The target was a toxin of the RelE/ParE family, from a type II toxin-antitoxin system in a Terriglobia bacterium. The site was a largely helical face, hydrophobic in one part and acidic in another, bordered by a strand near the N-terminus.

Target sequence: MSRYSVSPQAVDDLFEIWRLIARDDEEVADRVESEFYELFDTLGRMPGLGHQRSDLTRNKVLFFPLYSYLIVYQPGVNPIRIVTIIHGRRNVKRVLKERL

Starting nanobody: DVQLVESGGGLVQAGGSLRVSCAASGRTFSIRSMGWFRQAPGKEREFVAAINLIGGRTYYADSVKGRFTISRDSAKNTVYLQMNSLKPEDTAVYYCAASKLLYAIERGKLSKVDYWGQGTQVTVSS

The two are predicted to dock like this:
Amino acid sequence: MSRYSVSPQAVDDLFEIWRLIARDDEEVADRVESEFYELFDTLGRMPGLGHQRSDLTRNKVLFFPLYSYLIVYQPGVNPIRIVTIIHGRRNVKRVLKERL
Amino acid sequence: DVQLVESGGGLVQAGGSLRVSCAASGRTFSIRSMGWFRQAPGKEREFVAAINLIGGRTYYADSVKGRFTISRDSAKNTVYLQMNSLKPEDTAVYYCAASKLLYAIERGKLSKVDYWGQGTQVTVSS
Repeated sequence: MSRYSVSPQAVDDLFEIWRLIARDDEEVADRVESEFYELFDTLGRMPGLGHQRSDLTRNKVLFFPLYSYLIVYQPGVNPIRIVTIIHGRRNVKRVLKERL
Repeated sequence: DVQLVESGGGLVQAGGSLRVSCAASGRTFSIRSMGWFRQAPGKEREFVAAINLIGGRTYYADSVKGRFTISRDSAKNTVYLQMNSLKPEDTAVYYCAASKLLYAIERGKLSKVDYWGQGTQVTVSS
């Protein structure tokens, strides 16, 4: 049984990340995708690993970085829910208002 | 490990329909996409259809688009391929495929398929 679920938005985010990397190197894109799944499983095992960012949102989500990306997830549900994945160069606060 | 078992193959007349299914068992939590390849005698195994198990996106080879529909029963870890308007050219062994990656099967790269079924024969007669 999976320790995490992935929202429709986060599925789209994973595809966009994969496609961006794959333009240059499909093997790297595949490896990064696998690393996301490993991290999601780790977060499912230890939901408190991420950090609160009240400067970015008041929603009950935690944040965890992987490369230049920021994983946004709900730790208080079972299984945990991967809500979205945002590139760190974007205006994260504005993106979250659209997605939360 | 993961095991894939196909069923539903058979003989059908041109213009007819057939549904094949693939049941996944074992450590299925790591599978992120499933799909179908086919192999006619003397030809290379080729991509037919794929479905992403997280988001439900579907993909089709141009040769089957509009005639075949891939779908999933998440409660049973089973994927179906509904084949309509069948042609003699669709005659092949149909193989279920599964991958640990979302975006692998539709690329048609056999090396990115992590698990294969044993195959089910589909024969379309005139």

Numbering runs sequentially along each chain, with no antibody scheme applied. All structures and binding effects here were computed, so however believable, they remain unmeasured predictions.

## Design 1: Y103Q and R107E

In the nanobody's CDR3, Y103 lay against target F15 and W18, while R107 touched W18 and formed salt bridges with E26 and D30. Mutating both was predicted to destabilize the complex greatly. Q103 still reached both aromatics, but E107 had no lasting contact. A carboxylate facing two acidic residues probably caused repulsion, though neither mutation was tested alone.

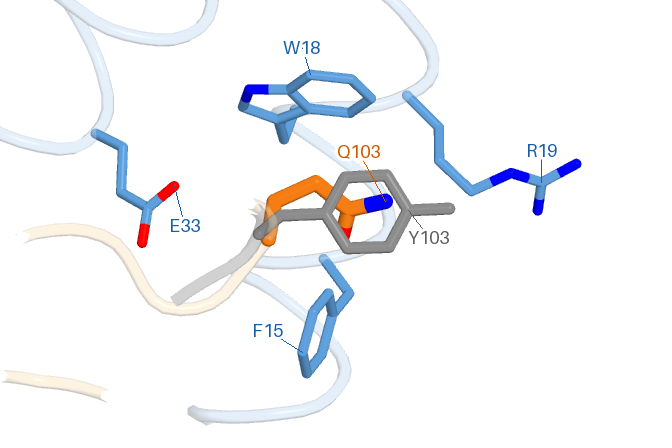
Y103Q near target F15, W18, R19 and E33, with the old side chain gray, the new one orange and target residues blue. In every panel, a dashed line is a polar contact in that particular model; the text follows the consensus of the predictions, so the two can differ.

## Design 2: L102N and R107N

Binder L102 hydrogen-bonded through its backbone to target E33, and R107 held the acidic pair E26 and D30. With asparagine at both positions, the prediction was severe destabilization. No reliable binding pose emerged. Losing the positive charge may have mattered, but so may making position 102 polar.

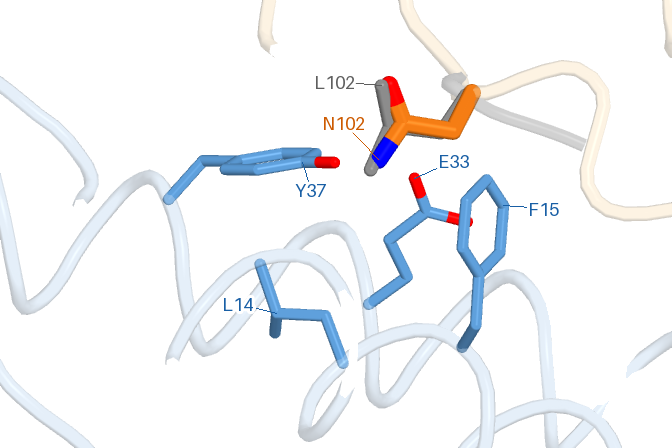
L102N overlaid on the earlier pose, with target L14, F15, E33 and Y37.

## Design 3: K100R and L102Y

Binder K100 only grazed target Y37, while L102 made its backbone bond to E33. This pair was predicted to destabilize the complex sharply. R100 remained peripheral, and Y102 rested against Y37 without the E33 bond. The bulky ring may have displaced the loop, although a contribution from K100R could not be excluded.

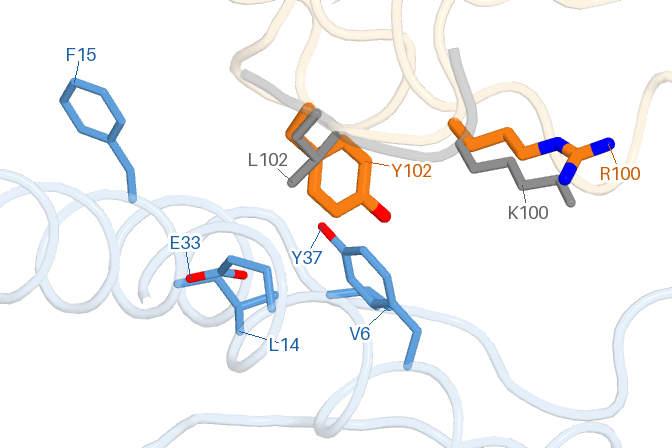
L102Y and K100R with target V6, L14, F15, E33 and Y37.

## Design 4: R57Q

R57, in CDR2, formed a salt bridge with target D12. Glutamine left the predicted stability essentially unchanged, and the starting nanobody remained the running best. Q57 made no persistent contact, suggesting that the bridge added little, as is common when charges pair near solvent.

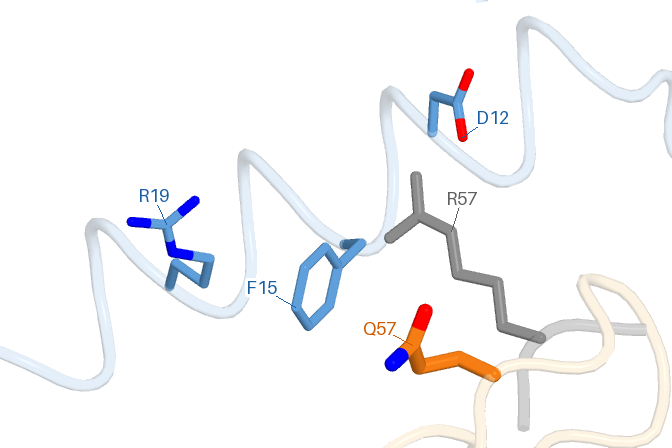
R57Q with target D12, F15 and R19.

## Design 5: K100S and L101F

Binder K100 skimmed target Y37, and L101 sat against D30 and E33. Together, the mutations were predicted to destabilize the complex. S100 lost touch with the target, and F101 kept only D30. Elsewhere, binder R32 lost its hydrogen bond to target Y4, and binder I54 traded V11 for Y37. The ring may have fitted poorly and shifted the nanobody.

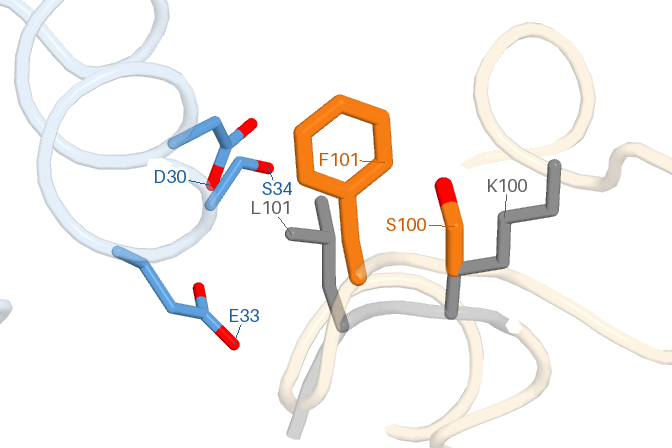
L101F and K100S with target D30, E33 and S34.

## Design 6: I54T

I54, in CDR2, nestled against target V6 and V11. Threonine was predicted to stabilize the complex, making this the running best. T54 kept only V11, but binder L102 gained side-chain packing with target L14 and E33. Perhaps the smaller residue let CDR3 settle more closely.

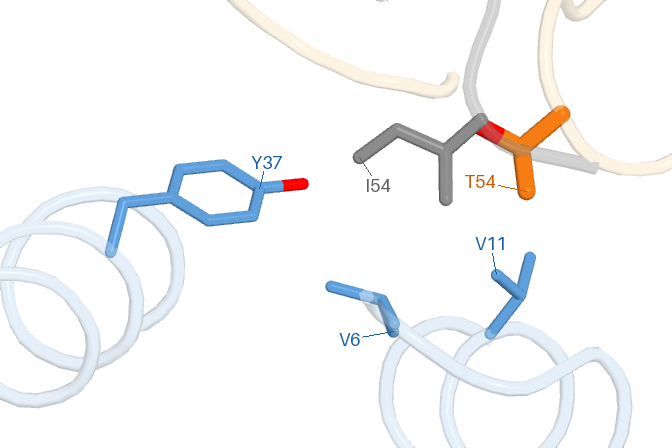
I54T with target V6, V11 and Y37.

## Design 7: R27A and R107D

R27, in CDR1, had no regular partner on the target, whereas R107 engaged W18, E26 and D30. A large predicted destabilization followed, and the model could not place the nanobody with confidence. Charge reversal beside the acidic pair was the likelier cause, though R27A was not separated from it.

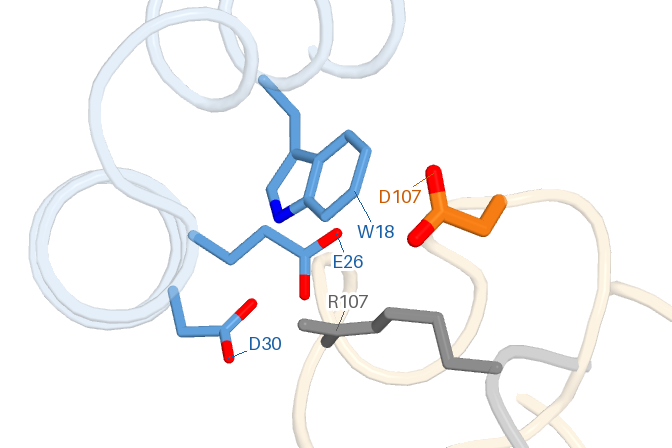
R107D overlaid on the earlier pose, with target W18, E26 and D30.

## Design 8: F29S

F29, in CDR1, covered the target's first residues, M1 and S2. Serine was predicted to destabilize the complex. It merely brushed S2, so the ring probably supplied useful packing at this edge, or helped shape its own loop.

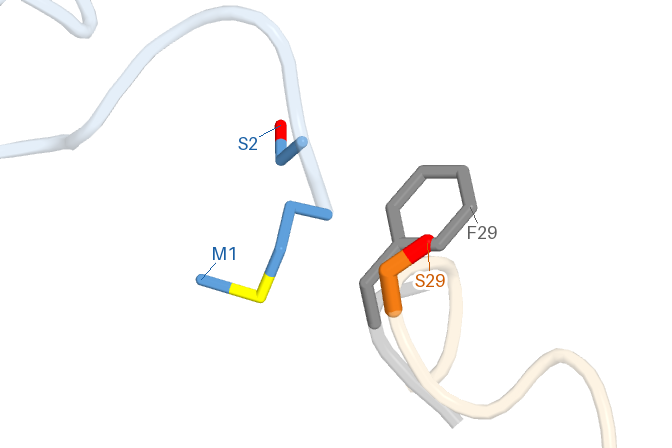
F29S with target M1 and S2.

## Design 9: L102G

In the running best, L102 touched target V11, L14 and E33, besides its backbone bond to E33. Removing the side chain had a destabilizing predicted effect. G102 preserved the bond but none of the packing, and contact with E33 passed from binder L101 to Y103. The backbone bond apparently could not make up for lost hydrophobic burial, and glycine may also have loosened the loop.

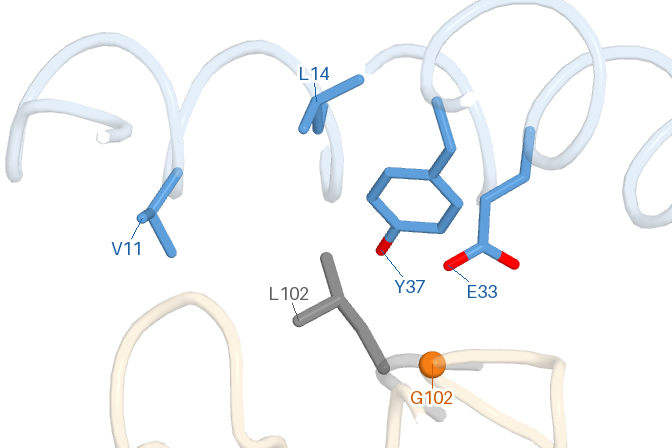
L102G with target V11, L14, E33 and Y37.

## Design 10: R32K

R32, in CDR1, hydrogen-bonded to target Y4 and leaned on Y37. Lysine was predicted to stabilize the complex and joined I54T in the running best. K32 kept both interactions, while binder L102 lost its packing on E33. These contacts did not explain the gain.

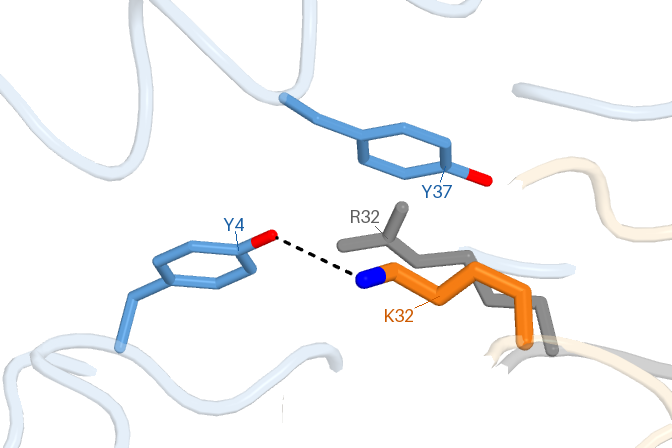
R32K with target Y4 and Y37.

## Design 11: Y103R

Binder Y103 now rested on target F15 alone. Arginine was predicted neither to stabilize nor to destabilize the complex appreciably, and was not kept. R103 lay against W18, while binder N52, R57 and L102 picked up F15. Arginine's flat, charged tip pairs well with aromatic rings, which may have made this an even trade.

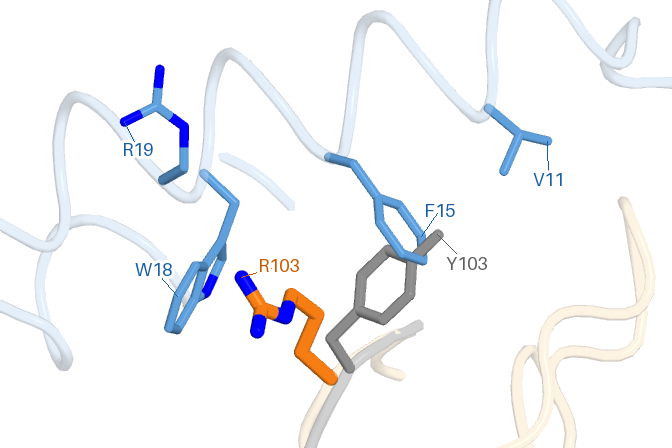
Y103R with target V11, F15, W18 and R19.

## Design 12: F29H and R107Y

Binder F29 touched target S2, and R107 still bridged E26 and D30 beside W18. These two mutations were predicted to destabilize the complex heavily, leaving no dependable pose. Tyrosine could in principle stack on W18 but cannot form salt bridges. F29H may have added to the cost.

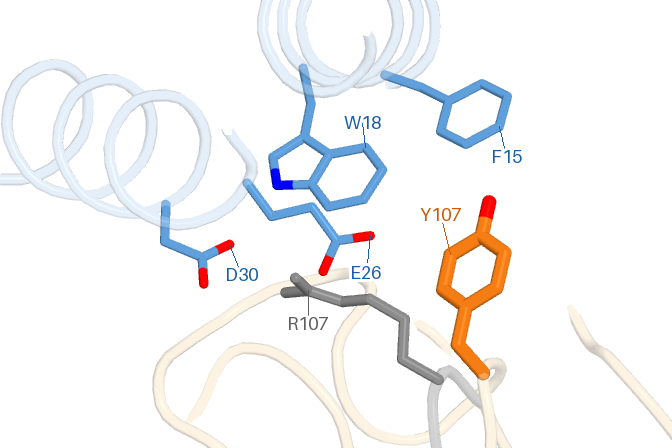
R107Y with target F15, W18, E26 and D30.

## Design 13: L101F

Binder L101 lay across target D30 and E33. This time phenylalanine came alone, and it was predicted to destabilize the complex strongly. The binding pose became uncertain. Together with design 5, this suggested that a rigid ring fits that stretch of helix less well than leucine.

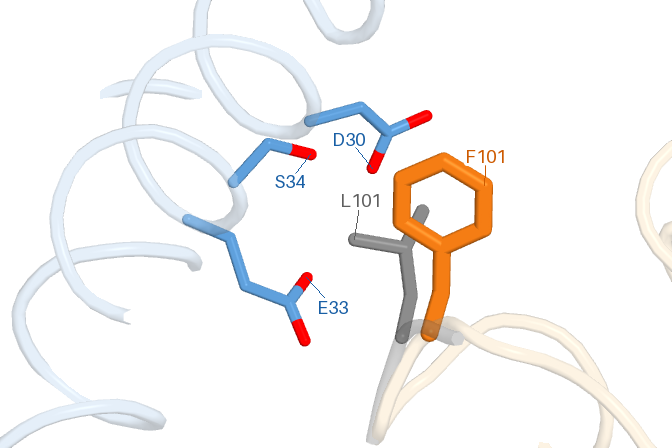
L101F with target D30, E33 and S34.

## Design 14: N52D and T54L

In CDR2, N52 made glancing contact with target V11, and T54 sat against it. The pair was predicted to stabilize the complex, and both entered the running best. D52 had no consistent contact, while L54 reached V6 as well as V11. Binder R57 gained target F15, and Y103 regained W18. Isoleucine had also touched both valines, so leucine's shape may have mattered more than hydrophobicity alone, but the credit could not be divided between the mutations.

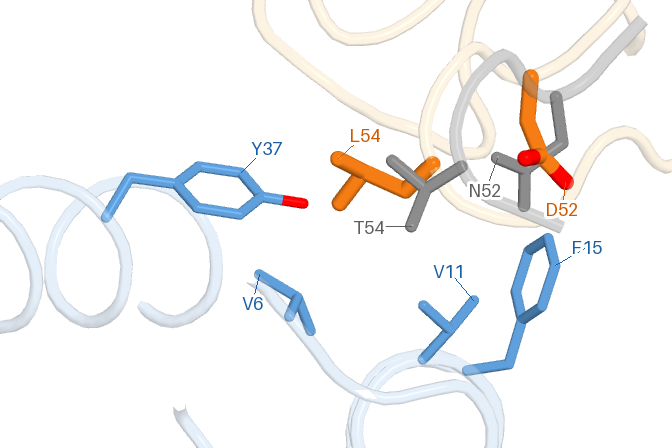
T54L and N52D with target V6, V11, F15 and Y37.

## Design 15: Y103R

On the new running best, Y103 touched both target F15 and W18. Arginine made no real difference to predicted stability, so tyrosine stayed. R103 kept both contacts, binder D52 gained F15, and L102 regained packing on E33. Either side chain seemed able to cover the aromatics.

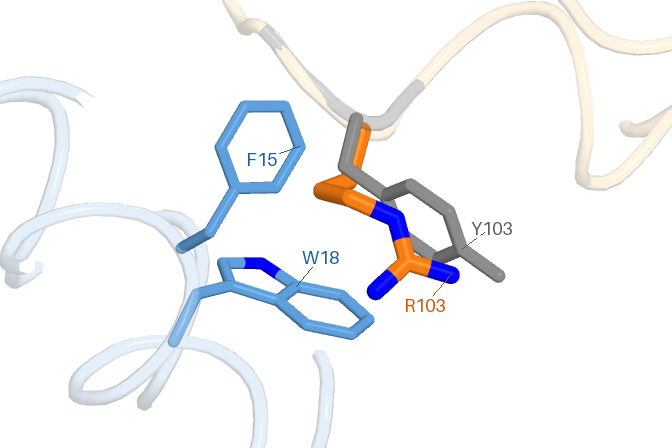
Y103R with target F15 and W18.

## Design 16: Y59F

Y59, in CDR2, only just reached target F15. Predicted stability held level without its hydroxyl, and the mutation was not adopted. F59 made no sustained contact, consistent with a marginal role.

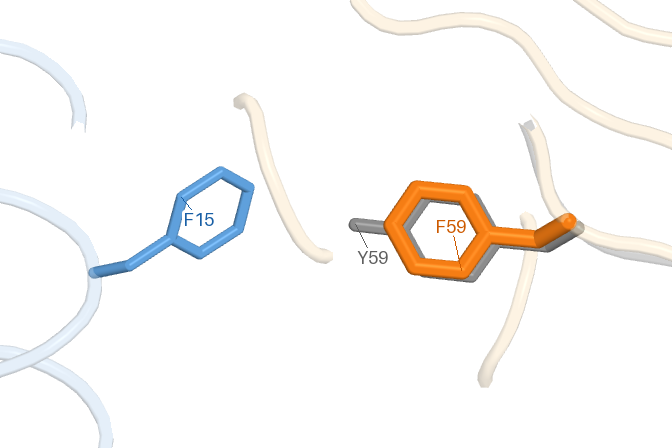
Y59F with target F15.

## Design 17: Y103R and V113I

Binder Y103 covered target F15 and W18, while V113, also in CDR3, lay off the interface. The predicted effect on the complex was neutral, leaving the running best in place. R103 again held both aromatics, L102 added packing on E33, and I113 stayed clear of the target, so its extra carbon probably had little to act on.

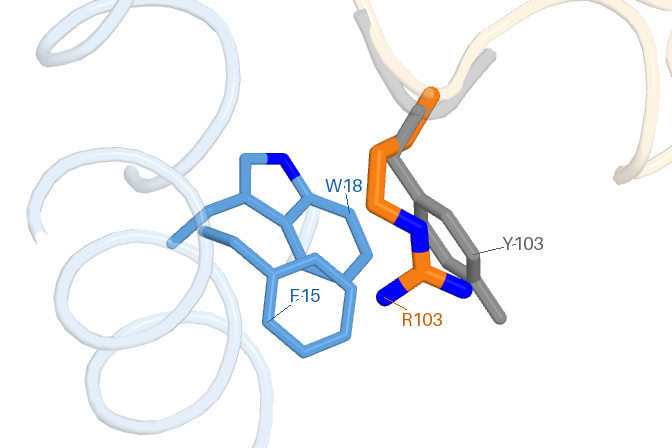
Y103R with target F15 and W18.

## The best design

Design 14 was best overall, carrying R32K, N52D and I54L, the last by way of threonine. It was predicted to form a far more stable complex than the start, with a confidently modelled interface.

Final nanobody: DVQLVESGGGLVQAGGSLRVSCAASGRTFSIKSMGWFRQAPGKEREFVAAIDLLGGRTYYADSVKGRFTISRDSAKNTVYLQMNSLKPEDTAVYYCAASKLLYAIERGKLSKVDYWGQGTQVTVSS

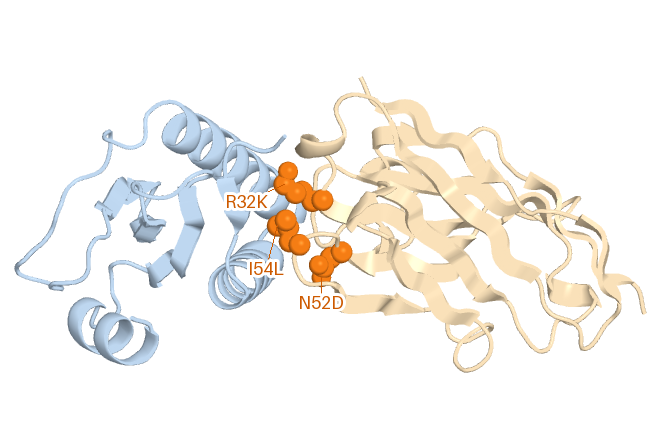
The final complex, with the target pale blue, the binder pale orange and side chains that differ from the start as orange spheres.

## What this target wants

The predictions favored positive charge facing the target's acidic patch. Binder R107 bridged E26 and D30 while touching W18, K109 paired with E26, and K112 with E27 and D30. Every design replacing R107 fared far worse, though each carried a second mutation. By contrast, the bridge from binder R57 to target D12 looked dispensable.

For packing, they favored leucine at binder 101 against D30 and E33, and at 102 against L14, with its backbone bonded to E33. Leucine at 54, alongside D52, suited target V6 and V11. In CDR1, phenylalanine at 29 served the N-terminus, and lysine was preferred at 32 beside Y37. Position 103 accepted tyrosine or arginine over F15 and W18.

The predictions argued against acidic or neutral residues at 107, phenylalanine at 101, glycine at 102 and serine at 29, and, less directly, tyrosine or asparagine at 102.